# Mutating a nanobody against a Panacea domain protein

A proline stood out in the site examined here, offering its ring to a binder from a loop beside a helical stretch of the target. The target was a Panacea domain-containing protein from Actinomycetaceae, possibly one domain of a longer chain, and the binder was a 112-residue nanobody. All structures and outcomes below came from computation, and no affinity was measured.

Target sequence: MKLQKLAFYSQAQHLAQYGSSLFPEDFEAWRGGPVAPELYVLHRGMFLIRPGELPSGDSSTLTDAERYLIDSVCSALGGMTGAELSERTHLESPWLDAREGLAPSDPSNTVITQEAMHSYYLEHPVVA

Starting nanobody: EVQLVESGGGLVQAGGSLRLSCVASGIIVRLTLLAWYRQPPGNERDWVATIAGDKTRYADSVKGRFTVSRDNAKNTLYLQMNSLEPEDTATYYCWDDFRQIWGQGTLVTVSS

Computed backbone of the complex, before any changes:
């Protein structure tokens, strides 16, 4: 599933829009794109929401504004495959800069800083 | 179908220059993370340079001497190699990160 990329872009949009993180977990610059290894399964349900489908246990911890932001990101990007989302992240500075000095084929778990995400996605918002 | 075709290799004296080309079909080079690798005789392939979006990256061994670029109108990736040294002798390959596809390679030989 493309959940990790949708979570990354939700975090990116939240940082751009509010200056603070949506998720406490760090995203790492893995070869296949950003991954938050400690992000739990319950958050997955938030990225598959359709009208009338709500995540069961985790919805009680989200504000209405947070849910609206996640829904907006998922709506804007939901037509893209996981591979297409991965490809998009490979063209953007947060992933690229976290992998400075590495071949594209090299493994890495370098953290993509919230500052790098804020700086880039403020100028290139996920949702306009 | 994606194809990558390298050219421009040949024999050059140490201190000289060459420009390699990689003509792509089936992809749009501006929208793809592309890279140059090289394989010295009897050795593994080593990363040389990457171009993605507006960003370029270089291996330390070539930084300041090599420049990667692309021509979007010709759908072509370039590697400008200056101040060549005998240790730059290798088969040079272009590589499409998204599809994990290699070109056929072009041989560069740098004589002292």
């Amino acid at each position: 599933m493309k959940l990790q990329k949708l979570a990354f872009y939700s975090q990116a949009q939240h940082l751009a829009q509010y200056g603070s993180s949506l998720f406490p977990e760090d995203f790492e610059a893995w070869r296949g794109g950003p991954v938050a290894p400690e992000l739990y399964v319950l958050h997955r349900g938030m990225f598959l929401i359709r009208p009338g489908e709500l995540p069961s246990g985790d919805s009680s911890t989200l504000t209405d504004a947070e849910r609206y932001l996640i829904d907006s990101v998922c709506s804007a990007l939901g037509g893209m495959t996981g591979a297409e989302l991965s490809e998009r992240t490979h063209l953007e500075s947060p992933w690229l800069d976290a992998r400075e000095g590495l071949a594209p084929s090299d493994p890495s778990n370098t953290v993509i800083t919230q500052e790098a995400m804020h700086s880039y996605y403020l100028e290139h918002p996920v949702v306009a | 179908e994606v194809q990558l075709v390298e050219s421009g290799g040949g024999l050059v004296q140490a201190g000289g220059s060459l420009r390699l080309s990689c003509v792509a079909s089936g992809i749009i080079v501006r929208l793809t993370l592309l890279a140059w690798y090289r394989q010295p005789p009897g050795n593994e392939r080593d990363w040389v340079a990457t171009i993605a979006g507006d960003k370029t990256r270089y291996a330390d061994s070539v930084k300041g001497r090599f420049t990667v670029s692309r021509d979007n109108a010709k759908n072509t990736l370039y590697l400008q190699m200056n101040s060549l040294e005998p240790e730059d002798t290798a088969t040079y390959y272009c590589w499409d990160d998204f599809r994990q596809i290699w070109g056929q390679g072009t041989l560069v030989t740098v004589s002292s």

Residues were numbered sequentially along each chain, without an antibody numbering scheme. In the starting model, the proline, target P104, was surrounded by binder L33, W47, T50 and W95. Binder F98 and D97 met the helical surface around target H90, while binder R57 reached target D97 and E100. A script chose the mutations, and each design was compared with the parent sequence, meaning the best one so far.

1. Variant L31S/A52G showed a large loss in predicted affinity. Binder L31, in CDR1, had only grazed target L91, while A52, in CDR2, had rested against target L96. Both mutations removed nonpolar surface near a leucine, and glycine also made the backbone more flexible. Either may have mattered, but the variant could not be placed reliably on the target.

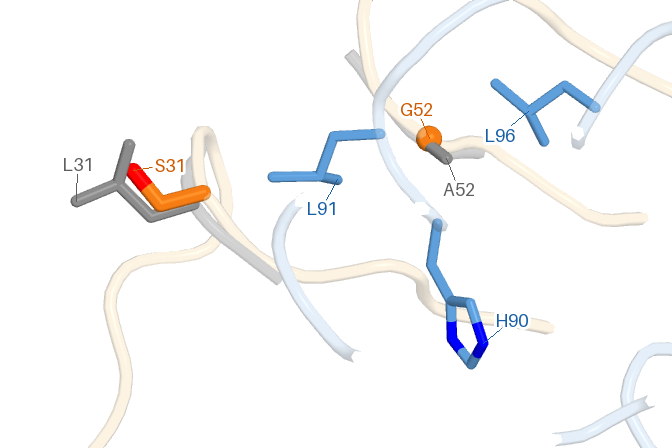
Binder A52G and L31S near target H90, L91 and L96, with old side chains in gray, new ones in orange and target residues in blue. Dashes in these pictures mark polar contacts in a single prediction; a bond that most other predictions lack is treated as absent in the text.

2. L31I/D97S appeared highly detrimental to predicted binding. Isoleucine kept position 31 hydrophobic but moved its branch closer to the backbone. In CDR3, binder D97 had hydrogen-bonded to target H90, which the shorter, neutral serine might have struggled to reach. With no dependable pose, the two effects could not be separated.

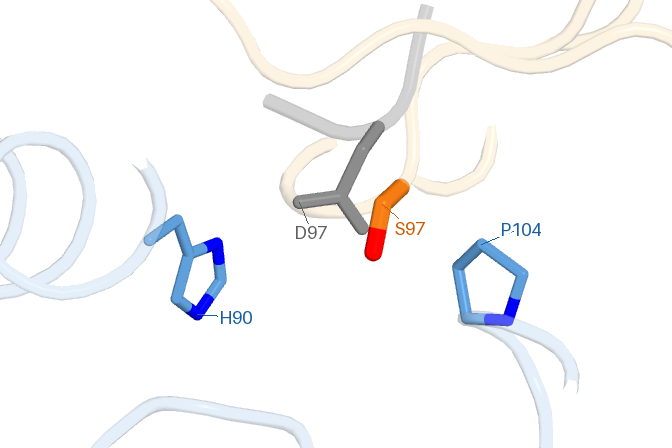
Binder D97S with target H90 and P104.

3. Following T32R/L33V/F98D, the modelled complex showed severely impaired binding and an uncertain geometry. Binder L33 had bridged target H90, W95 and P104, and F98 had covered target E87, H90 and L91. Valine shortened the first side chain, and aspartate replaced the second with a negative charge near E87, a plausible source of repulsion. Arginine also added bulk where binder T32 had just brushed target L91.

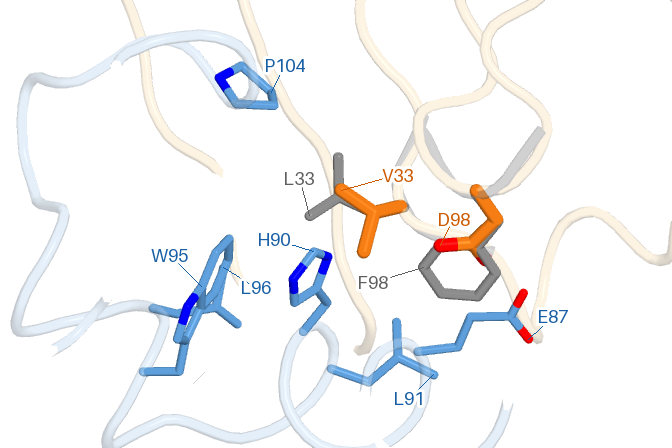
Binder L33V and F98D, laid onto the parent's pose, with target E87, H90, L91, W95, L96 and P104.

4. For the T50S/R57K variant, the interface was predicted to bind far worse. Both CDR2 mutations looked conservative, yet no trustworthy pose emerged. Serine lacked the methyl group of binder T50, which had touched target P104. Lysine kept the charge of R57 but not its flat guanidinium group, perhaps altering the salt bridge to target D97 and the contact with target E100.

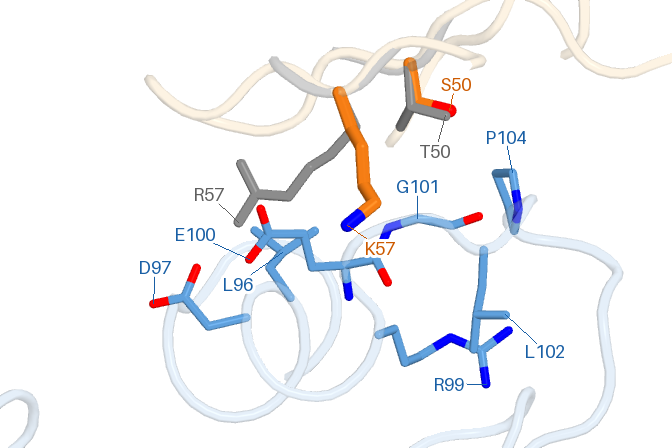
Binder R57K and T50S, laid onto the parent's pose, with target L96, D97, R99, E100, G101, L102 and P104.

5. With R57M/D97G/F98I, the binder was predicted to hold the target about as tightly as the parent sequence, which was retained. Methionine gave up the salt bridge and only skimmed target L96 and R99 to G101. Glycine lost the hydrogen bond to target H90, and isoleucine kept target E87 and H90 but not L91. In possible compensation, binder K55 formed a salt bridge with target E100, binder Y37 hydrogen-bonded to the backbone of target S105, and binder W95 settled against that serine. The original polar contacts at positions 57 and 97 therefore seemed replaceable.

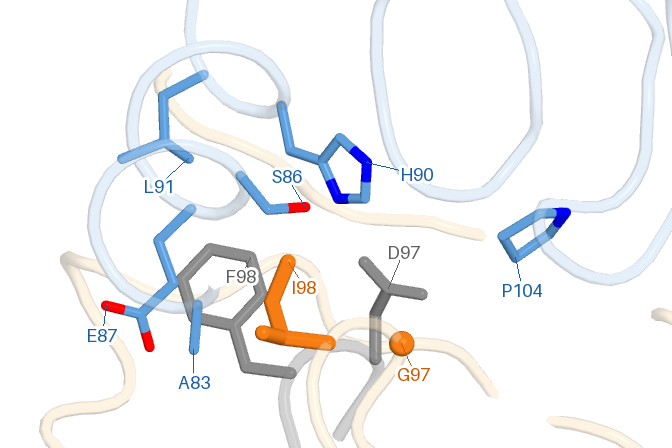
Binder F98I and D97G with target A83, S86, E87, H90, L91 and P104.

6. With A35F/K55Y/R57S included, the binder was expected to underperform the parent sequence badly, and its placement was unresolved. Binder A35, in CDR1, had lain at the edge of target P104, where a phenyl ring may not have fitted. Tyrosine replaced the flexible K55 beside target L96, and serine removed the charge and reach of R57. Together they stripped away two positive charges near target D97 and E100.

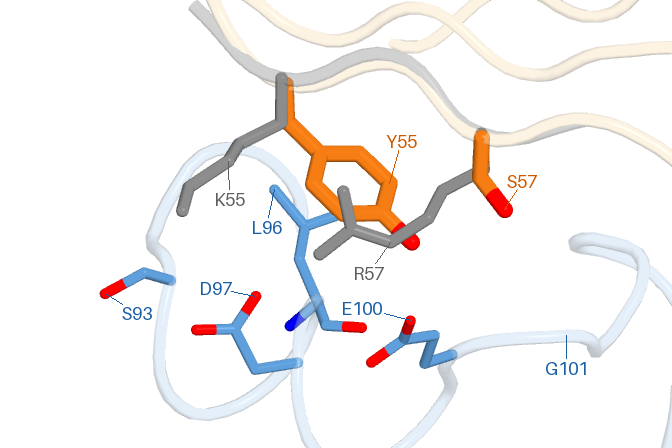
Binder K55Y and R57S, laid onto the parent's pose, with target S93, L96, D97, E100 and G101.

7. Variant W95V/D97H showed a loss in predicted affinity. Binder W95, in CDR3, had lain against target P104, and proline rings generally pair well with aromatic faces, which valine lacks. Histidine replaced the aspartate that had hydrogen-bonded to target H90. Lost cover over the proline was a reasonable explanation, though the pose was too uncertain to confirm it.

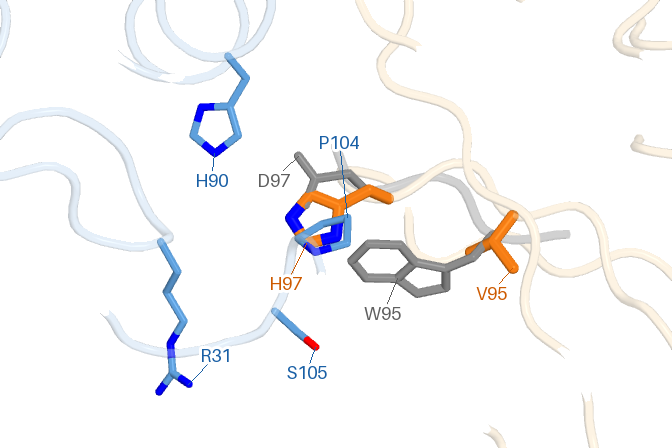
Binder D97H and W95V with target R31, H90, P104 and S105.

8. T32S/R57K appeared strongly detrimental to modelled binding, again without a reliable pose. Serine trimmed a methyl group from a binder residue that had scarcely met target L91. R57K had now featured in two large losses, suggesting that positive charge alone did not reproduce arginine's fit against target D97 and E100, although lysine was never tested by itself.

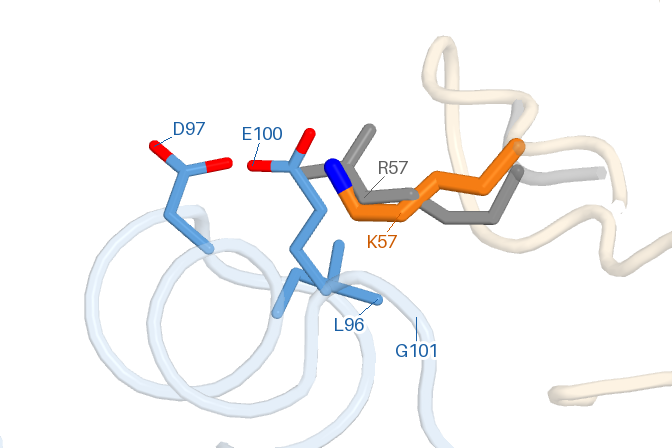
Binder R57K with target L96, D97, E100 and G101.

9. Following L33G/R57N, predicted binding was greatly impaired. Glycine removed the entire side chain that had spanned target H90, W95 and P104, probably leaving a gap in the middle of the interface. Asparagine exchanged the salt bridge to target D97 for a shorter, neutral amide. The model settled on no clear arrangement, so the loss could not be assigned to either mutation.

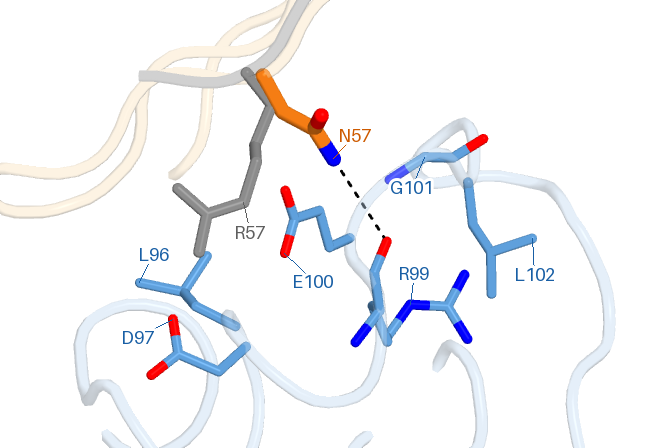
Binder R57N with target L96, D97, R99, E100, G101 and L102.

10. The T32Q/D97E/F98Y variant was computed to bind far worse. Glutamine lengthened binder position 32 near target L91, and glutamate extended the acid facing target H90. Tyrosine added a hydroxyl to the ring lying across target E87, H90 and L91, which could be costly if buried without a partner. No credible pose was available to distinguish these possibilities.

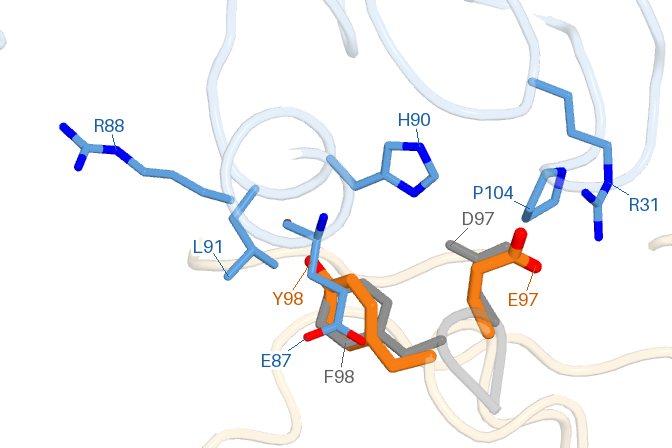
Binder F98Y and D97E, laid onto the parent's pose, with target R31, E87, R88, H90, L91 and P104.

11. L33Y/G53S/D97S gave a much looser predicted binder, with no well-defined placement. Tyrosine may have been too large for the space leucine had filled among target H90, W95 and P104. Binder G53, in CDR2, gained a side chain where it had narrowly touched target L91, and serine again replaced the aspartate bonded to H90.

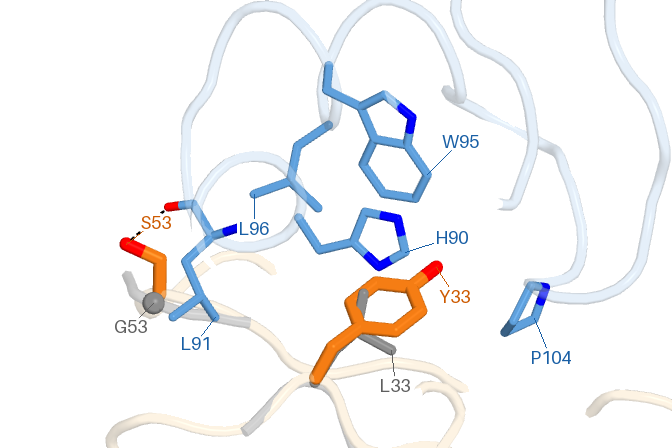
Binder L33Y and G53S with target H90, L91, W95, L96 and P104.

12. With R57N/D97E/Q100E, the binder was predicted to outbind the parent sequence by a wide margin. Binder N57 hydrogen-bonded to the backbone of target R99, G101 and L102 while staying against target E100. An amide can both donate and accept hydrogen bonds, which suits exposed loop backbone. Binder K55 now lay along target S93 and D97, taking over the salt bridge to the latter. Binder E97 kept the hydrogen bond to target H90, and binder E100, in CDR3, made no lasting contact, like the glutamine before it. The bond from binder Y37 to target S105 disappeared, and T50 eased away from target P104. R57N and D97E had each appeared in an earlier loss, so their value seemed to depend on the accompanying mutations. This design became the parent sequence, carrying all three forward.

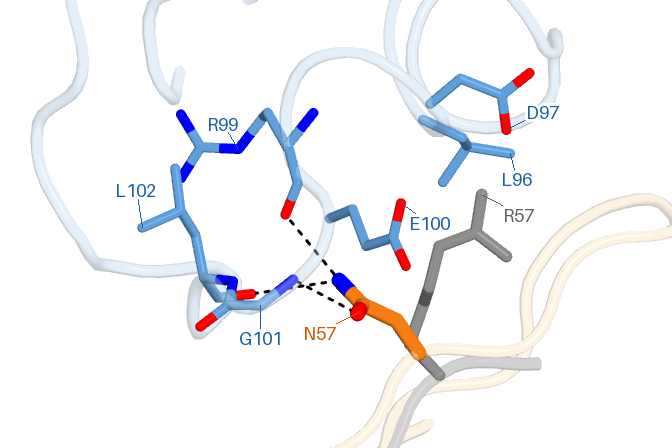
Binder R57N with target L96, D97, R99, E100, G101 and L102.

13. Variant A35I/K55R suffered a large loss in predicted affinity and could not be positioned with confidence. Arginine preserved the charge of binder K55, which had contacted target S93, L96 and D97. Isoleucine, like phenylalanine earlier, enlarged binder A35 beside target P104, making crowding there a plausible cause.

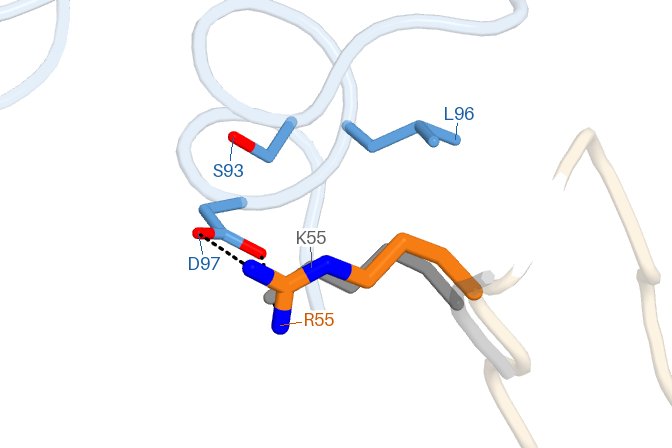
Binder K55R with target S93, L96 and D97.

14. L33Q/T50A/F98L appeared very damaging to predicted binding. Glutamine put a polar group where binder L33 had met target P104, and alanine shortened T50, by then only a light contact with that proline. Leucine replaced the aromatic ring over target E87, H90 and L91. Isoleucine had been tolerated there in design 5, so ring loss alone was an incomplete explanation, and the uncertain pose offered no more.

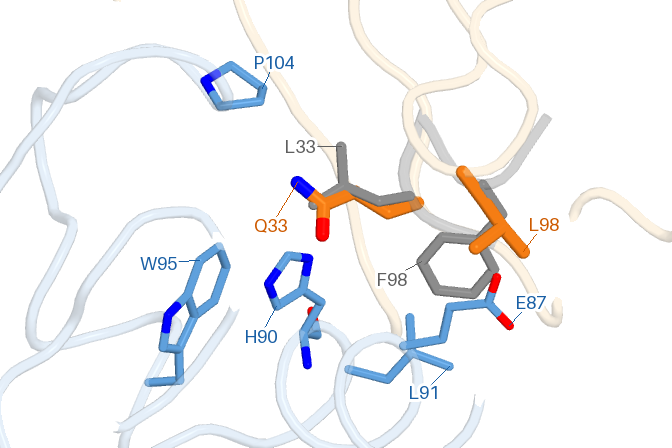
Binder L33Q and F98L, laid onto the parent's pose, with target E87, H90, L91, W95 and P104.

15. Following T32W/K55L, the complex showed much poorer predicted binding, and the nanobody adopted a different pose. Binder W32, replacing a threonine that had grazed target L91, lay against target I49, I70 and C74 and hydrogen-bonded to target D71. Binder L55 met target Y68, D71 and S72, far from lysine's partners in sequence. Added bulk or the missing salt bridge to target D97 may have disfavored the original site, and the new contacts did not compensate.

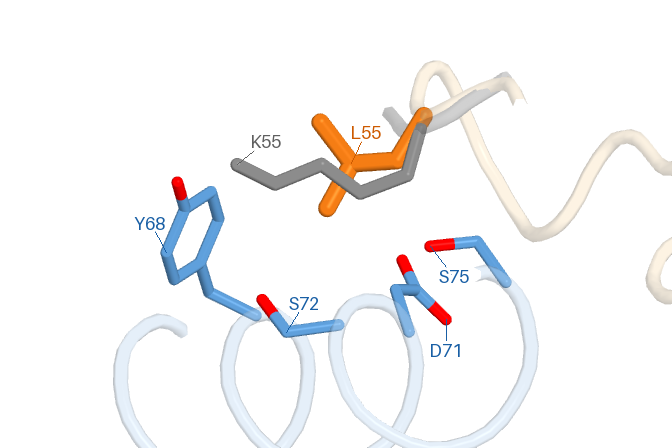
Binder K55L, with the parent laid onto the new pose, beside target Y68, D71, S72 and S75.

16. The R30S/K55R/E97F variant was predicted to bind essentially no differently, and the parent sequence stayed. Binder position 30, in CDR1, made no persistent contact either way. R55 kept target L96 and the salt bridge to target D97 but lost S93, which pointed toward A35I as the likelier problem in design 13. F97 traded a hydrogen bond for packing against target R31, H90 and P104. Binder L33 and T50 closed in on target H90 and P104 respectively, while F98 gained target S86 and lost L91.

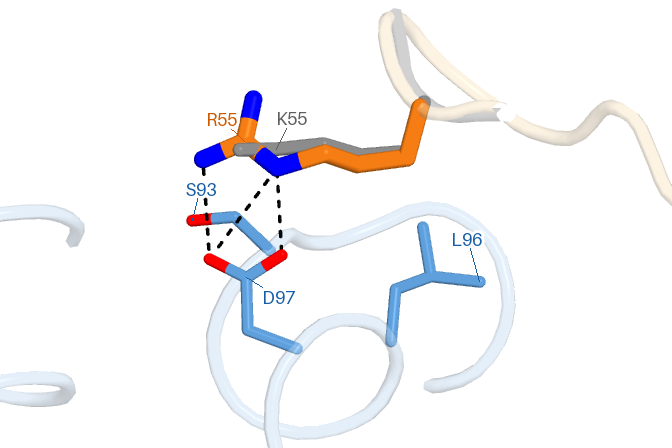
Binder K55R with target S93, L96 and D97.

17. T32S/E97F gave a tighter predicted binder than the parent sequence, and both mutations were kept. Binder S32 brushed target L91 much as threonine had. F97 gave up the hydrogen bond to target H90 and instead lay against both H90 and P104, while binder L33 regained contact with H90. An aromatic face linking these two rings was a plausible source of the gain. However, E97F had also appeared in a neutral design and T32S in a loss, so neither could take sole credit.

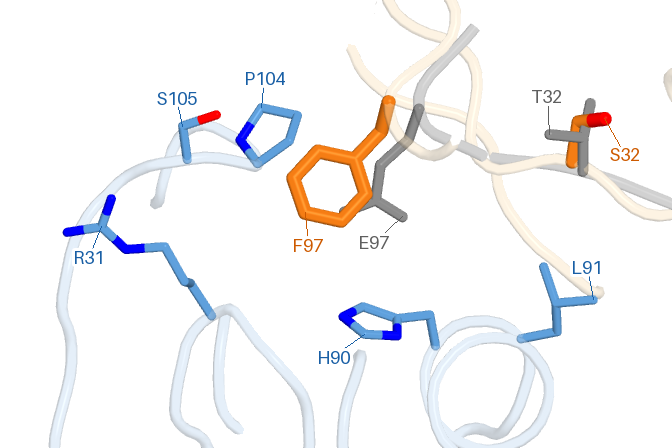
Binder E97F and T32S with target R31, H90, L91, P104 and S105.

Design 17 was the best overall. It differed from the start by T32S/R57N/D97F/Q100E, had a confidently modelled interface and was predicted to bind far better.

Final nanobody: EVQLVESGGGLVQAGGSLRLSCVASGIIVRLSLLAWYRQPPGNERDWVATIAGDKTNYADSVKGRFTVSRDNAKNTLYLQMNSLEPEDTATYYCWDFFREIWGQGTLVTVSS

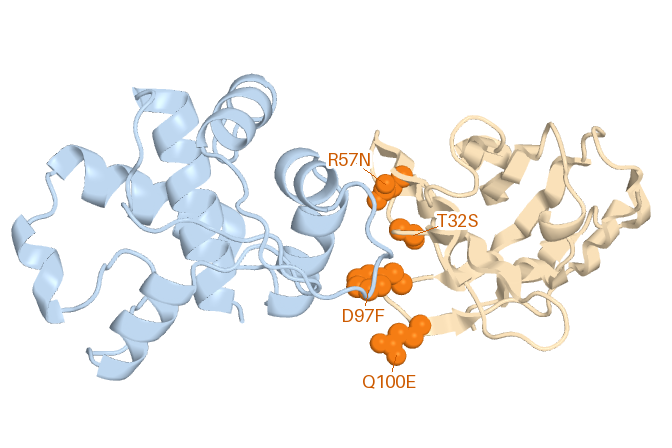
The whole final complex, with the target in pale blue, the binder in pale orange and side chains that differ from the start as orange spheres.

Taken together, the predictions favored nonpolar and aromatic cover over target P104 and H90. Binder L33, T50, W95 and F97 surrounded the proline, and framework W47 lay along target G101 to P104. A bulky hydrophobic residue at binder position 98, phenylalanine in the best design, covered target E87 and H90. On the CDR2 side, the models favored asparagine at 57 to bond with the loop backbone, a positive side chain at 55 to pair with target D97, and alanine at 52 against target L96.

The predictions argued against replacing binder L33, shrinking T50 or W95, enlarging positions 32 or 35, removing the charge at 55, or putting a polar group at 98. Every design making such a change was predicted to bind worse, though each carried other mutations too, so these cautions rested on combinations and never on isolated tests.